# Nanobody variants against a Selenomonas XRE-family HTH domain

The target was the XRE-family helix-turn-helix (HTH) domain of a DNA-binding transcriptional regulator from Selenomonas.

Target sequence: MVNNIIGNFFMRRLPALRRERELTRKEIAKGVGVTLGKYDKWEAGKVLPKSEDIARLARFYELSVDAFLGLTAEESEAIHQRLLEDAEKLPPQARKLVLEAMQSESHH

Starting nanobody, numbered sequentially rather than by an antibody scheme: QLQLVESGGGLVQAGGSMRLSCAASRNVRLPYGGWHRQAPGKQRELVAKILTDYIGYADSVKGRFTISRDNTKNTVYLQMNSLKVEDTAVYYCAASGRSSPGVYWGQGTQVTVSS

The predicted pose of the binder on its target:
């Protein structure tokens, strides 16, 4: 579904983001709108989040998708194209969520 | 580079109150803000955290301390009430911006609670 960059990210980066902010796994699951069991499988690398879940995670942390993923510009372009491709398969509301999360944010 | 500056520390009598402030060097939104403390000879410990809609406290400070943010969300506060001698520590602010996943730390402010 997604390339190895996203797969490796969830096993390493999700725990790092959580620990740095002193969050529990329950707090994140509630904020994203998934079960604790589903979130735990993401951190263990057993199940990959779907594109809408990636968007919800980035929104929960209030990070752009690129900042959430911690990617270079080249990696970001590749991941954005993959997320757009996956988003075409989503219902309109979920597709809108993914597209909005992919938008870069300037400081206001 | 985001820089954080703590202020508001000092000497206070037990039972008293104090408010710590943590301001970012730029007027940017801080989605995550946290306060940690380190007493002499002890490890740094979380005191309070705020992320968007989620607030959490260490058990030792629940009901006495309150974390909050200002309207611009570039400043994070810690209101400390009913202070105890064991609250004596250097207090550190931690925060994240929106464009980088990393958490930045201030240099710390001393809080001393006298009996």
């Amino acid at each position: 579904m997604v390339n190895n960059i996203i797969g490796n990210f969830f096993m390493r980066r999700l725990p790092a983001l959580r620990r740095e902010r002193e969050l529990t796994r329950k707090e994140i699951a509630k904020g994203v709108g998934v079960t604790l069991g589903k979130y735990d499988k993401w951190e263990a690398g057993k199940v990959l989040p779907k594109s809408e879940d990636i968007a919800r995670l980035a929104r929960f942390y209030e990070l752009s998708v690129d900042a959430f993923l911690g990617l270079t510009a080249e990696e970001s372009e590749a991941i954005h194209q993959r997320l757009l491709e996956d988003a075409e398969k989503l219902p309109p509301q979920a597709r809108k969520l993914v597209l909005e999360a992919m938008q870069s944010e300037s400081h206001h | 580079q985001l820089q954080l500056v703590e202020s508001g520390g000092g000497l206070v009598q037990a039972g008293g109150s104090m408010r710590l402030s943590c301001a970012a060097s730029r007027n940017v939104r801080l989605p995550y803000g946290g306060w940690h403390r380190q007493a002499p000879g002890k490890q740094r410990e979380l005191v309070a955290k705020i992320l968007t809609d989620y607030i959490g406290y260490a058990d030792s400070v629940k009901g006495r301390f309150t974390i909050s943010r200002d309207n611009t969300k570039n400043t994070v506060y810690l209101q400390m009430n009913s202070l105890k001698v064991e609250d004596t520590a250097v207090y550190y602010c931690a925060a994240s911006g929106r464009s980088s996943p990393g958490v930045y730390w201030g240099q710390g402010t001393q809080v001393t609670v006298s009996s």

All structures and outcomes below were computed rather than measured, and real binding may differ.

(1) The binder replacement p.Tyr32Met, in CDR1, was predicted to be damaging relative to the starting design. Tyr32 had rested against the helical target residue Arg21 and hydrogen-bonded to its backbone, whereas the mutant could not be placed reliably on the target. Methionine has neither a ring nor a hydroxyl, which may explain the loss.

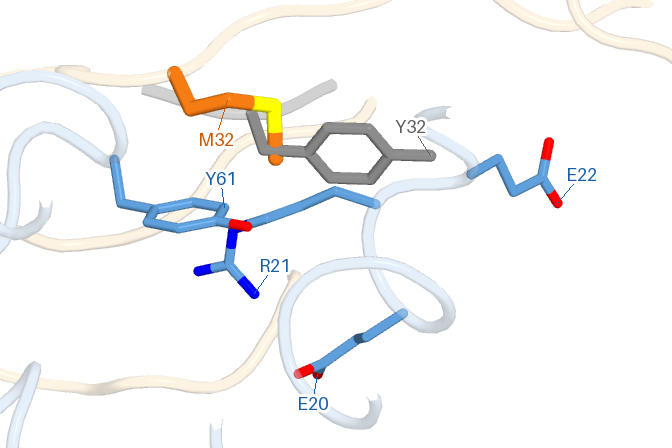
Binder p.Tyr32Met, with the old side chain in gray, the new one in orange, and target Glu20, Arg21, Glu22 and Tyr61 in blue. Each close-up shows one of several predicted models, with close polar atoms joined by dashes; the text follows the consensus of the predictions, so the two can differ.

(2) The double mutant p.Tyr32Glu/p.Pro101Gly, altered in CDR1 and CDR3, was predicted to bind worse than the start. Both original residues had engaged target Arg21, Pro101 through its backbone, and the proline had also lain against target Ala67. No dependable binding arrangement emerged. Losing the aromatic ring or loosening CDR3 could each have contributed.

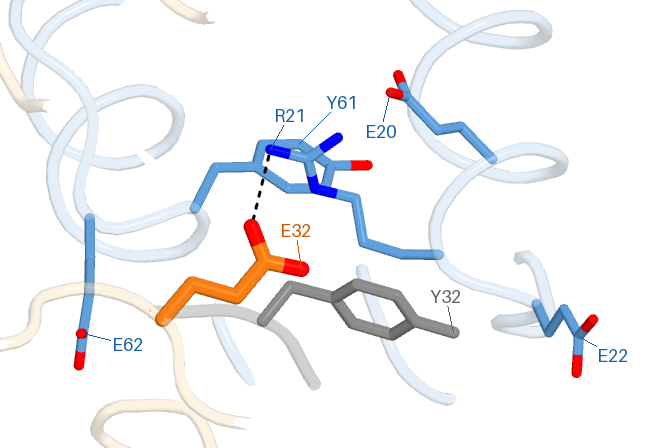
Binder p.Tyr32Glu with target Glu20, Arg21, Glu22, Tyr61 and Glu62.

(3) In CDR1, p.Val28Lys was predicted to be tolerated, and the start remained the running best. Neither valine nor lysine kept a consistent contact with the target, which probably explains why adding a charge mattered little.

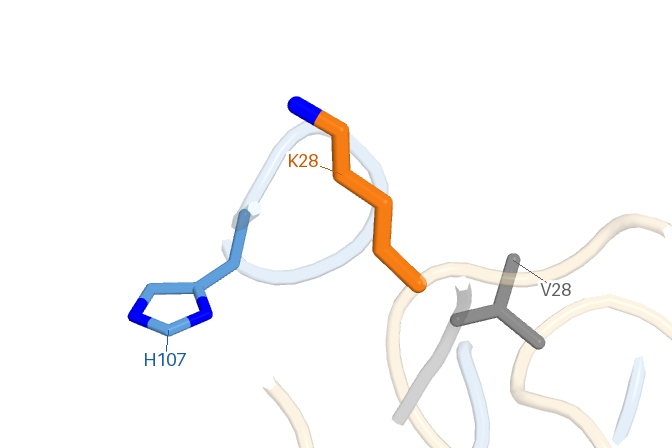
Binder p.Val28Lys with target His107.

(4) The CDR2 mutant p.Thr52Tyr was predicted to bind worse. Thr52 had sat against Glu62, in a target loop, and formed a hydrogen bond with it. With tyrosine the binder's position became uncertain, suggesting that a bulky ring did not fit where a short hydroxyl-bearing side chain had.

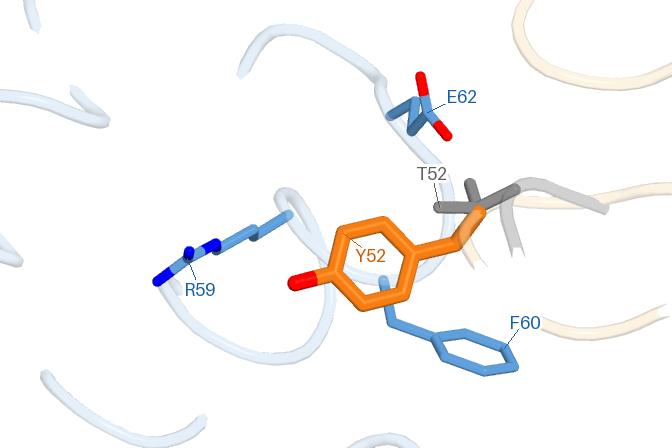
Binder p.Thr52Tyr with target Arg59, Phe60 and Glu62.

(5) The CDR3 replacement p.Arg98His was predicted to be advantageous and gave a new running best. Arg98 had lain along target Glu62 and Leu63, with a hydrogen bond to the Glu62 backbone and a main-chain pairing with target Ser64. His98 only brushed these residues and target Ala67, Glu105 and Ser106. These lighter contacts did not explain the gain.

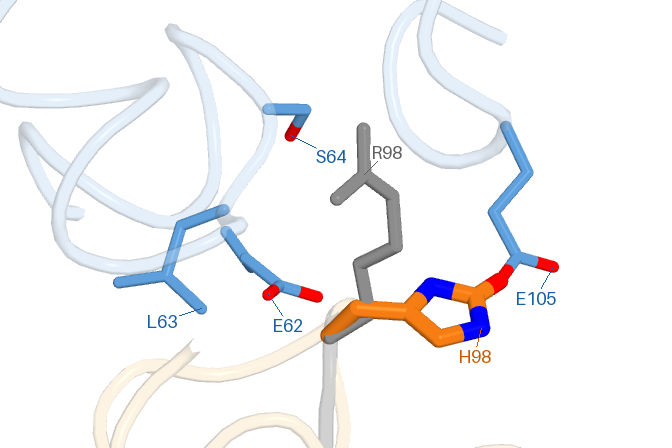
Binder p.Arg98His with target Glu62, Leu63, Ser64 and Glu105.

(6) With His98 retained, the CDR2 mutant p.Tyr54Val was predicted to bind better and became the running best. Tyr54 had leaned on target Glu27, while valine met both Glu27 and target Phe60, each in a helix. Elsewhere, the backbone of binder Thr52 gained a hydrogen bond to target Glu62, and binder His98 paired its main chain with that of target Ser64. A compact nonpolar side chain may have suited the Phe60 ring and let the binder settle closer.

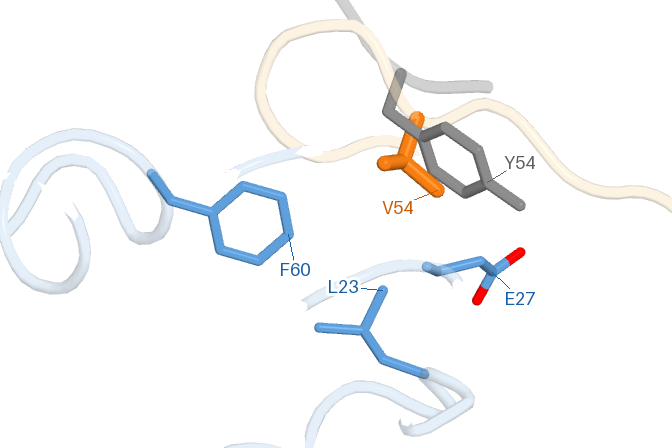
Binder p.Tyr54Val with target Leu23, Glu27 and Phe60.

(7) The reversion p.His98Arg was predicted to be neutral, so His98 stayed. Both residues made the main-chain hydrogen bond with target Ser64, and arginine's added packing against target Leu63 brought no evident benefit. The earlier advantage of histidine thus appeared to depend on context, since it was not seen with binder Val54 present.

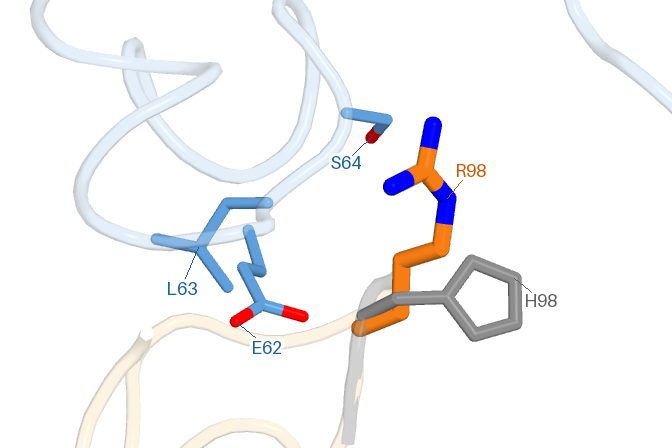
Binder p.His98Arg with target Glu62, Leu63 and Ser64.

(8) The CDR1 replacement p.Tyr32Asp was predicted to be severely damaging. Tyr32 had packed against target Arg21 in the running best, and no credible complex was obtained with aspartate. Although an acid might be expected to pair with arginine, the mutants carrying aspartate, glutamate or methionine all fared worse. The position seemed to need the broad ring of tyrosine more than a complementary charge.

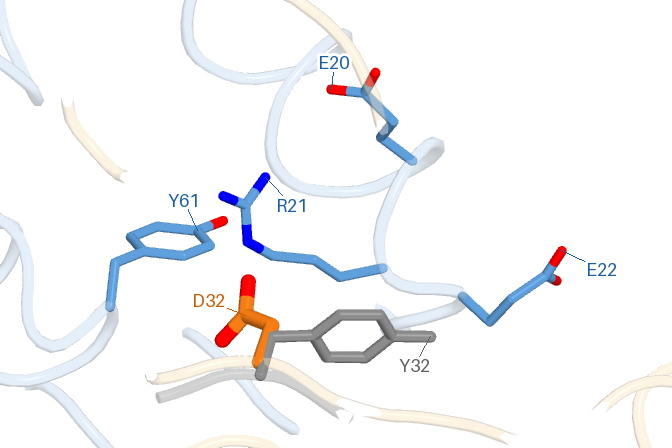
Binder p.Tyr32Asp, overlaid on the earlier design's pose, with target Glu20, Arg21, Glu22 and Tyr61.

(9) Together, p.Thr52Ser/p.Gly97Thr, in CDR2 and CDR3, were predicted to be advantageous, and both were carried forward. Ser52 kept the hydrogen bond from its backbone to target Glu62 but lacked threonine's further bonds to Glu62 and the target Phe60 backbone. Thr97 grazed target Glu62 and Leu63, where glycine had grazed only Leu63. Binder His98 gained a hydrogen bond to the Glu62 backbone, while binder Arg29 lost its salt bridge with Glu62. This mixed exchange gave no clear reason for the gain, and neither replacement could be credited alone.

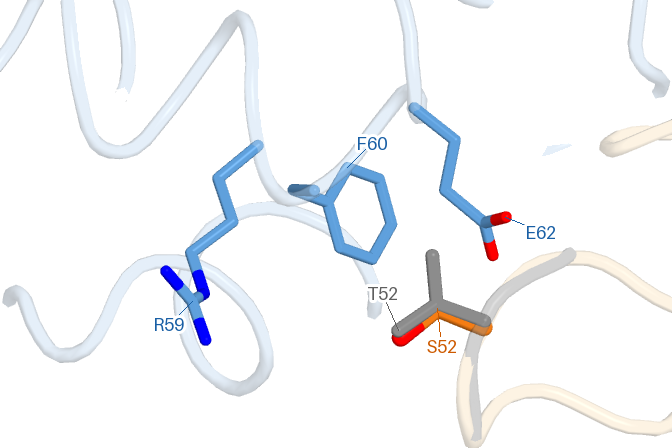
Binder p.Thr52Ser with target Arg59, Phe60 and Glu62.

(10) The CDR3 mutant p.Ser96Gln was predicted to bind far worse than the running best. Serine had scarcely reached target Arg21, whereas glutamine hydrogen-bonded to it and pressed against target Leu63. However, binder Pro101 lost its packing against target Arg13, and its backbone hydrogen bond moved from Arg21 to Arg13. The longer side chain may have competed for Arg21, making new contacts at the expense of a better CDR3 arrangement.

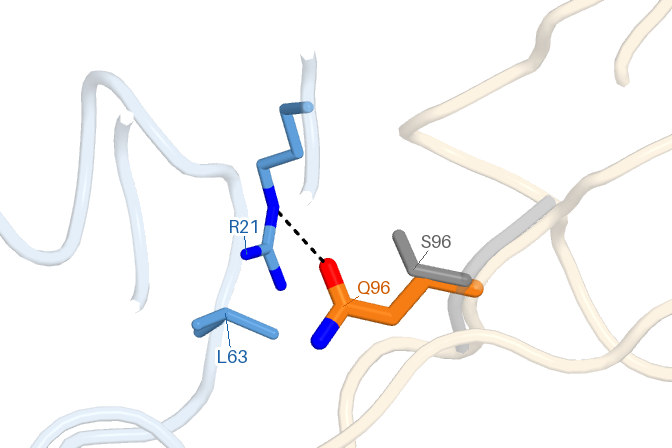
Binder p.Ser96Gln with target Arg21 and Leu63.

(11) Further along CDR3, p.Gly102Ala was predicted to be tolerated but was not kept. Glycine had made glancing contact with target Glu20 and Arg21, and alanine did so with Arg21 alone. The added methyl group apparently had little to engage or obstruct.

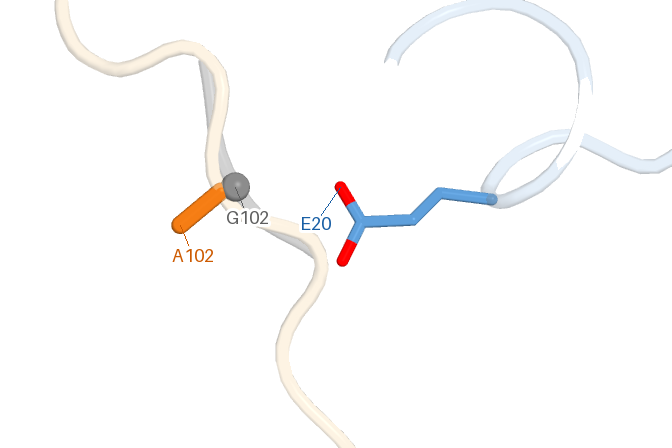
Binder p.Gly102Ala with target Glu20.

(12) For p.Val54Phe, in CDR2, the prediction was worse binding, and valine was retained. Phenylalanine preserved the contacts with target Glu27 and Phe60 and extended to target Lys30 and Gly31. Since tyrosine had also ranked below valine, an aromatic ring was probably too bulky for good seating here, even when it touched more of the target.

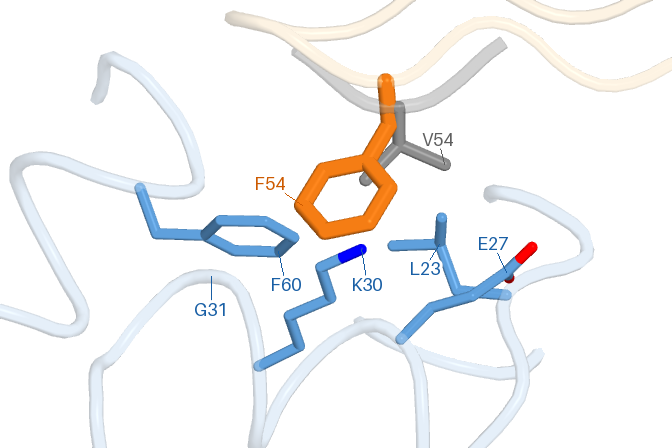
Binder p.Val54Phe with target Leu23, Glu27, Lys30, Gly31 and Phe60.

(13) The CDR3 replacement p.Pro101Ala left predicted binding essentially unchanged, and the running best kept proline. Alanine gave up the packing against target Arg13 and Ala67 but preserved the hydrogen bond from its backbone to target Arg21. Together with mutant 10, this suggested that the bond mattered more than the contacts of the proline ring.

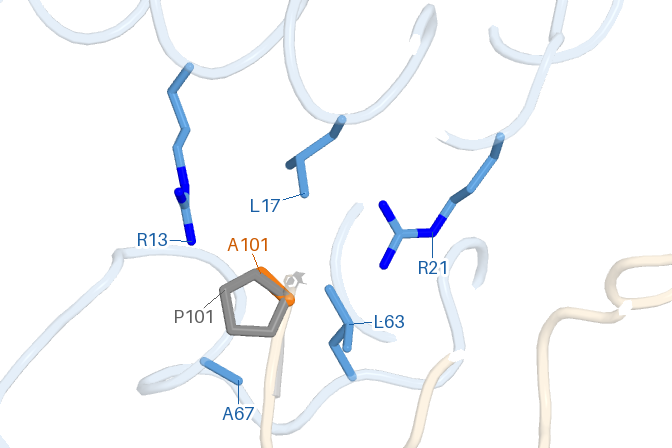
Binder p.Pro101Ala with target Arg13, Leu17, Arg21, Leu63 and Ala67.

(14) The CDR1 mutant p.Pro31Gly was predicted to bind better and took over as the running best. Proline had pressed against target Glu62, which glycine only skimmed. Binder Leu51 now reached Glu62, and binder Ser52 packed against target Phe60 and hydrogen-bonded to its backbone, although binder His98 lost its bond to the Glu62 backbone. Removing the rigid ring may have allowed CDR2 to fit more closely.

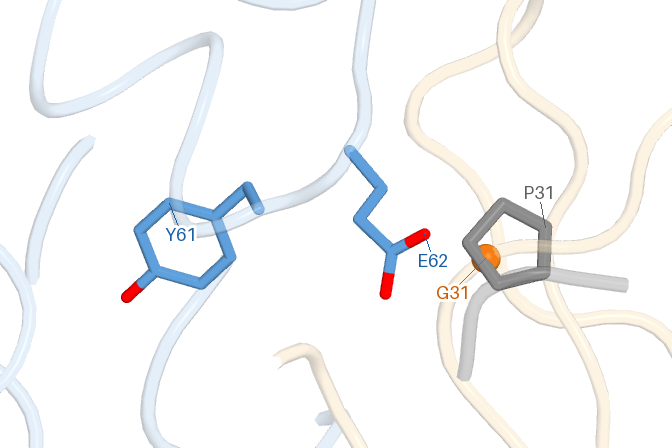
Binder p.Pro31Gly with target Tyr61 and Glu62.

(15) The combination p.Arg29Lys/p.Leu51Asp, in CDR1 and CDR2, was predicted to be highly damaging. Arg29 had no persistent target contact in the running best, whereas Leu51 had nestled against target Phe60, Tyr61 and Glu62. The mutant had no well-defined position on the target. Aspartate was the likelier cause, because it would put a negative charge beside aromatic rings and another acid, but the replacements were not examined separately.

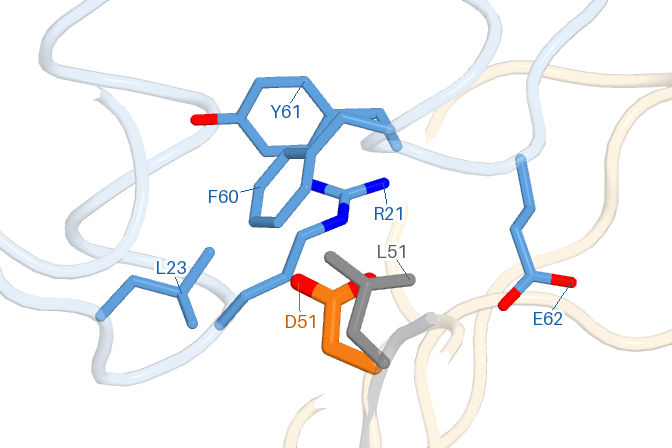
Binder p.Leu51Asp, overlaid on the earlier design's pose, with target Arg21, Leu23, Phe60, Tyr61 and Glu62.

(16) In CDR3, p.Gly102Asp was predicted to be tolerated, leaving the running best in place. Glycine had lightly touched target Glu20 and Arg21, and aspartate brushed only Arg21. The backbone of binder Val103 lost its hydrogen bond to Glu20 without evident cost. As with alanine, the result suggested that position 102 was peripheral.

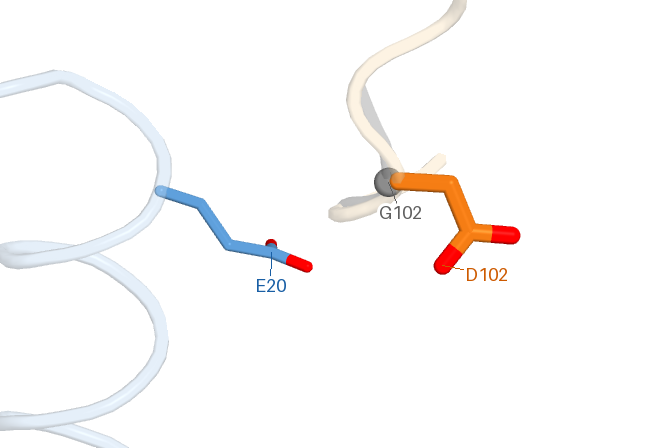
Binder p.Gly102Asp with target Glu20.

The best design overall was mutant 14, which carried p.Pro31Gly/p.Thr52Ser/p.Tyr54Val/p.Gly97Thr/p.Arg98His. It was predicted to bind far better than the start, and its interface was modelled with confidence.

Final sequence: QLQLVESGGGLVQAGGSMRLSCAASRNVRLGYGGWHRQAPGKQRELVAKILSDVIGYADSVKGRFTISRDNTKNTVYLQMNSLKVEDTAVYYCAASTHSSPGVYWGQGTQVTVSS

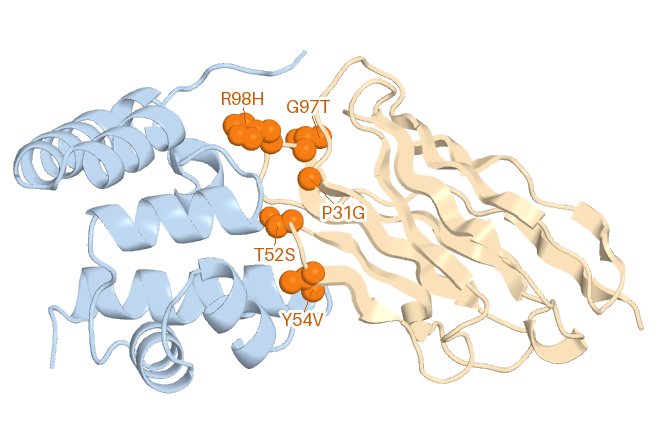
The whole final complex, with the target in pale blue, the binder in pale orange and side chains that differ from the start as orange spheres.

Overall, the predictions favored a binder that engaged two stretches of the target, Glu20 to Glu27 and Phe60 to Ser64. On the first, they favored an aromatic tyrosine at binder position 32 against target Arg21, along with a hydrogen bond to that arginine from the backbone of position 101, supplied by either proline or alanine. Binder His36, Leu46 and Lys49 contacted target Glu22, Lys49 formed a salt bridge with target Glu27, and binder Val103 covered target Glu20 and Arg21. These supporting residues were never varied, so their preferences remained untested, as did that of binder Arg69, which paired with target Glu62.

Around the second stretch, the predictions favored a close fit with mostly modest binder side chains: a nonpolar leucine at 51, a small hydroxyl-bearing residue at 52, a compact valine at 54 and glycine at 31. Either histidine or arginine at 98 could supply the main-chain pairing with target Ser64, and binder positions 28 and 102 accepted the replacements tried. The predictions disfavored removing the ring at 32, placing aromatic bulk at 52 or 54, lengthening 96 to glutamine and, probably, putting an acid at 51. Additional contacts alone did not ensure better predicted binding.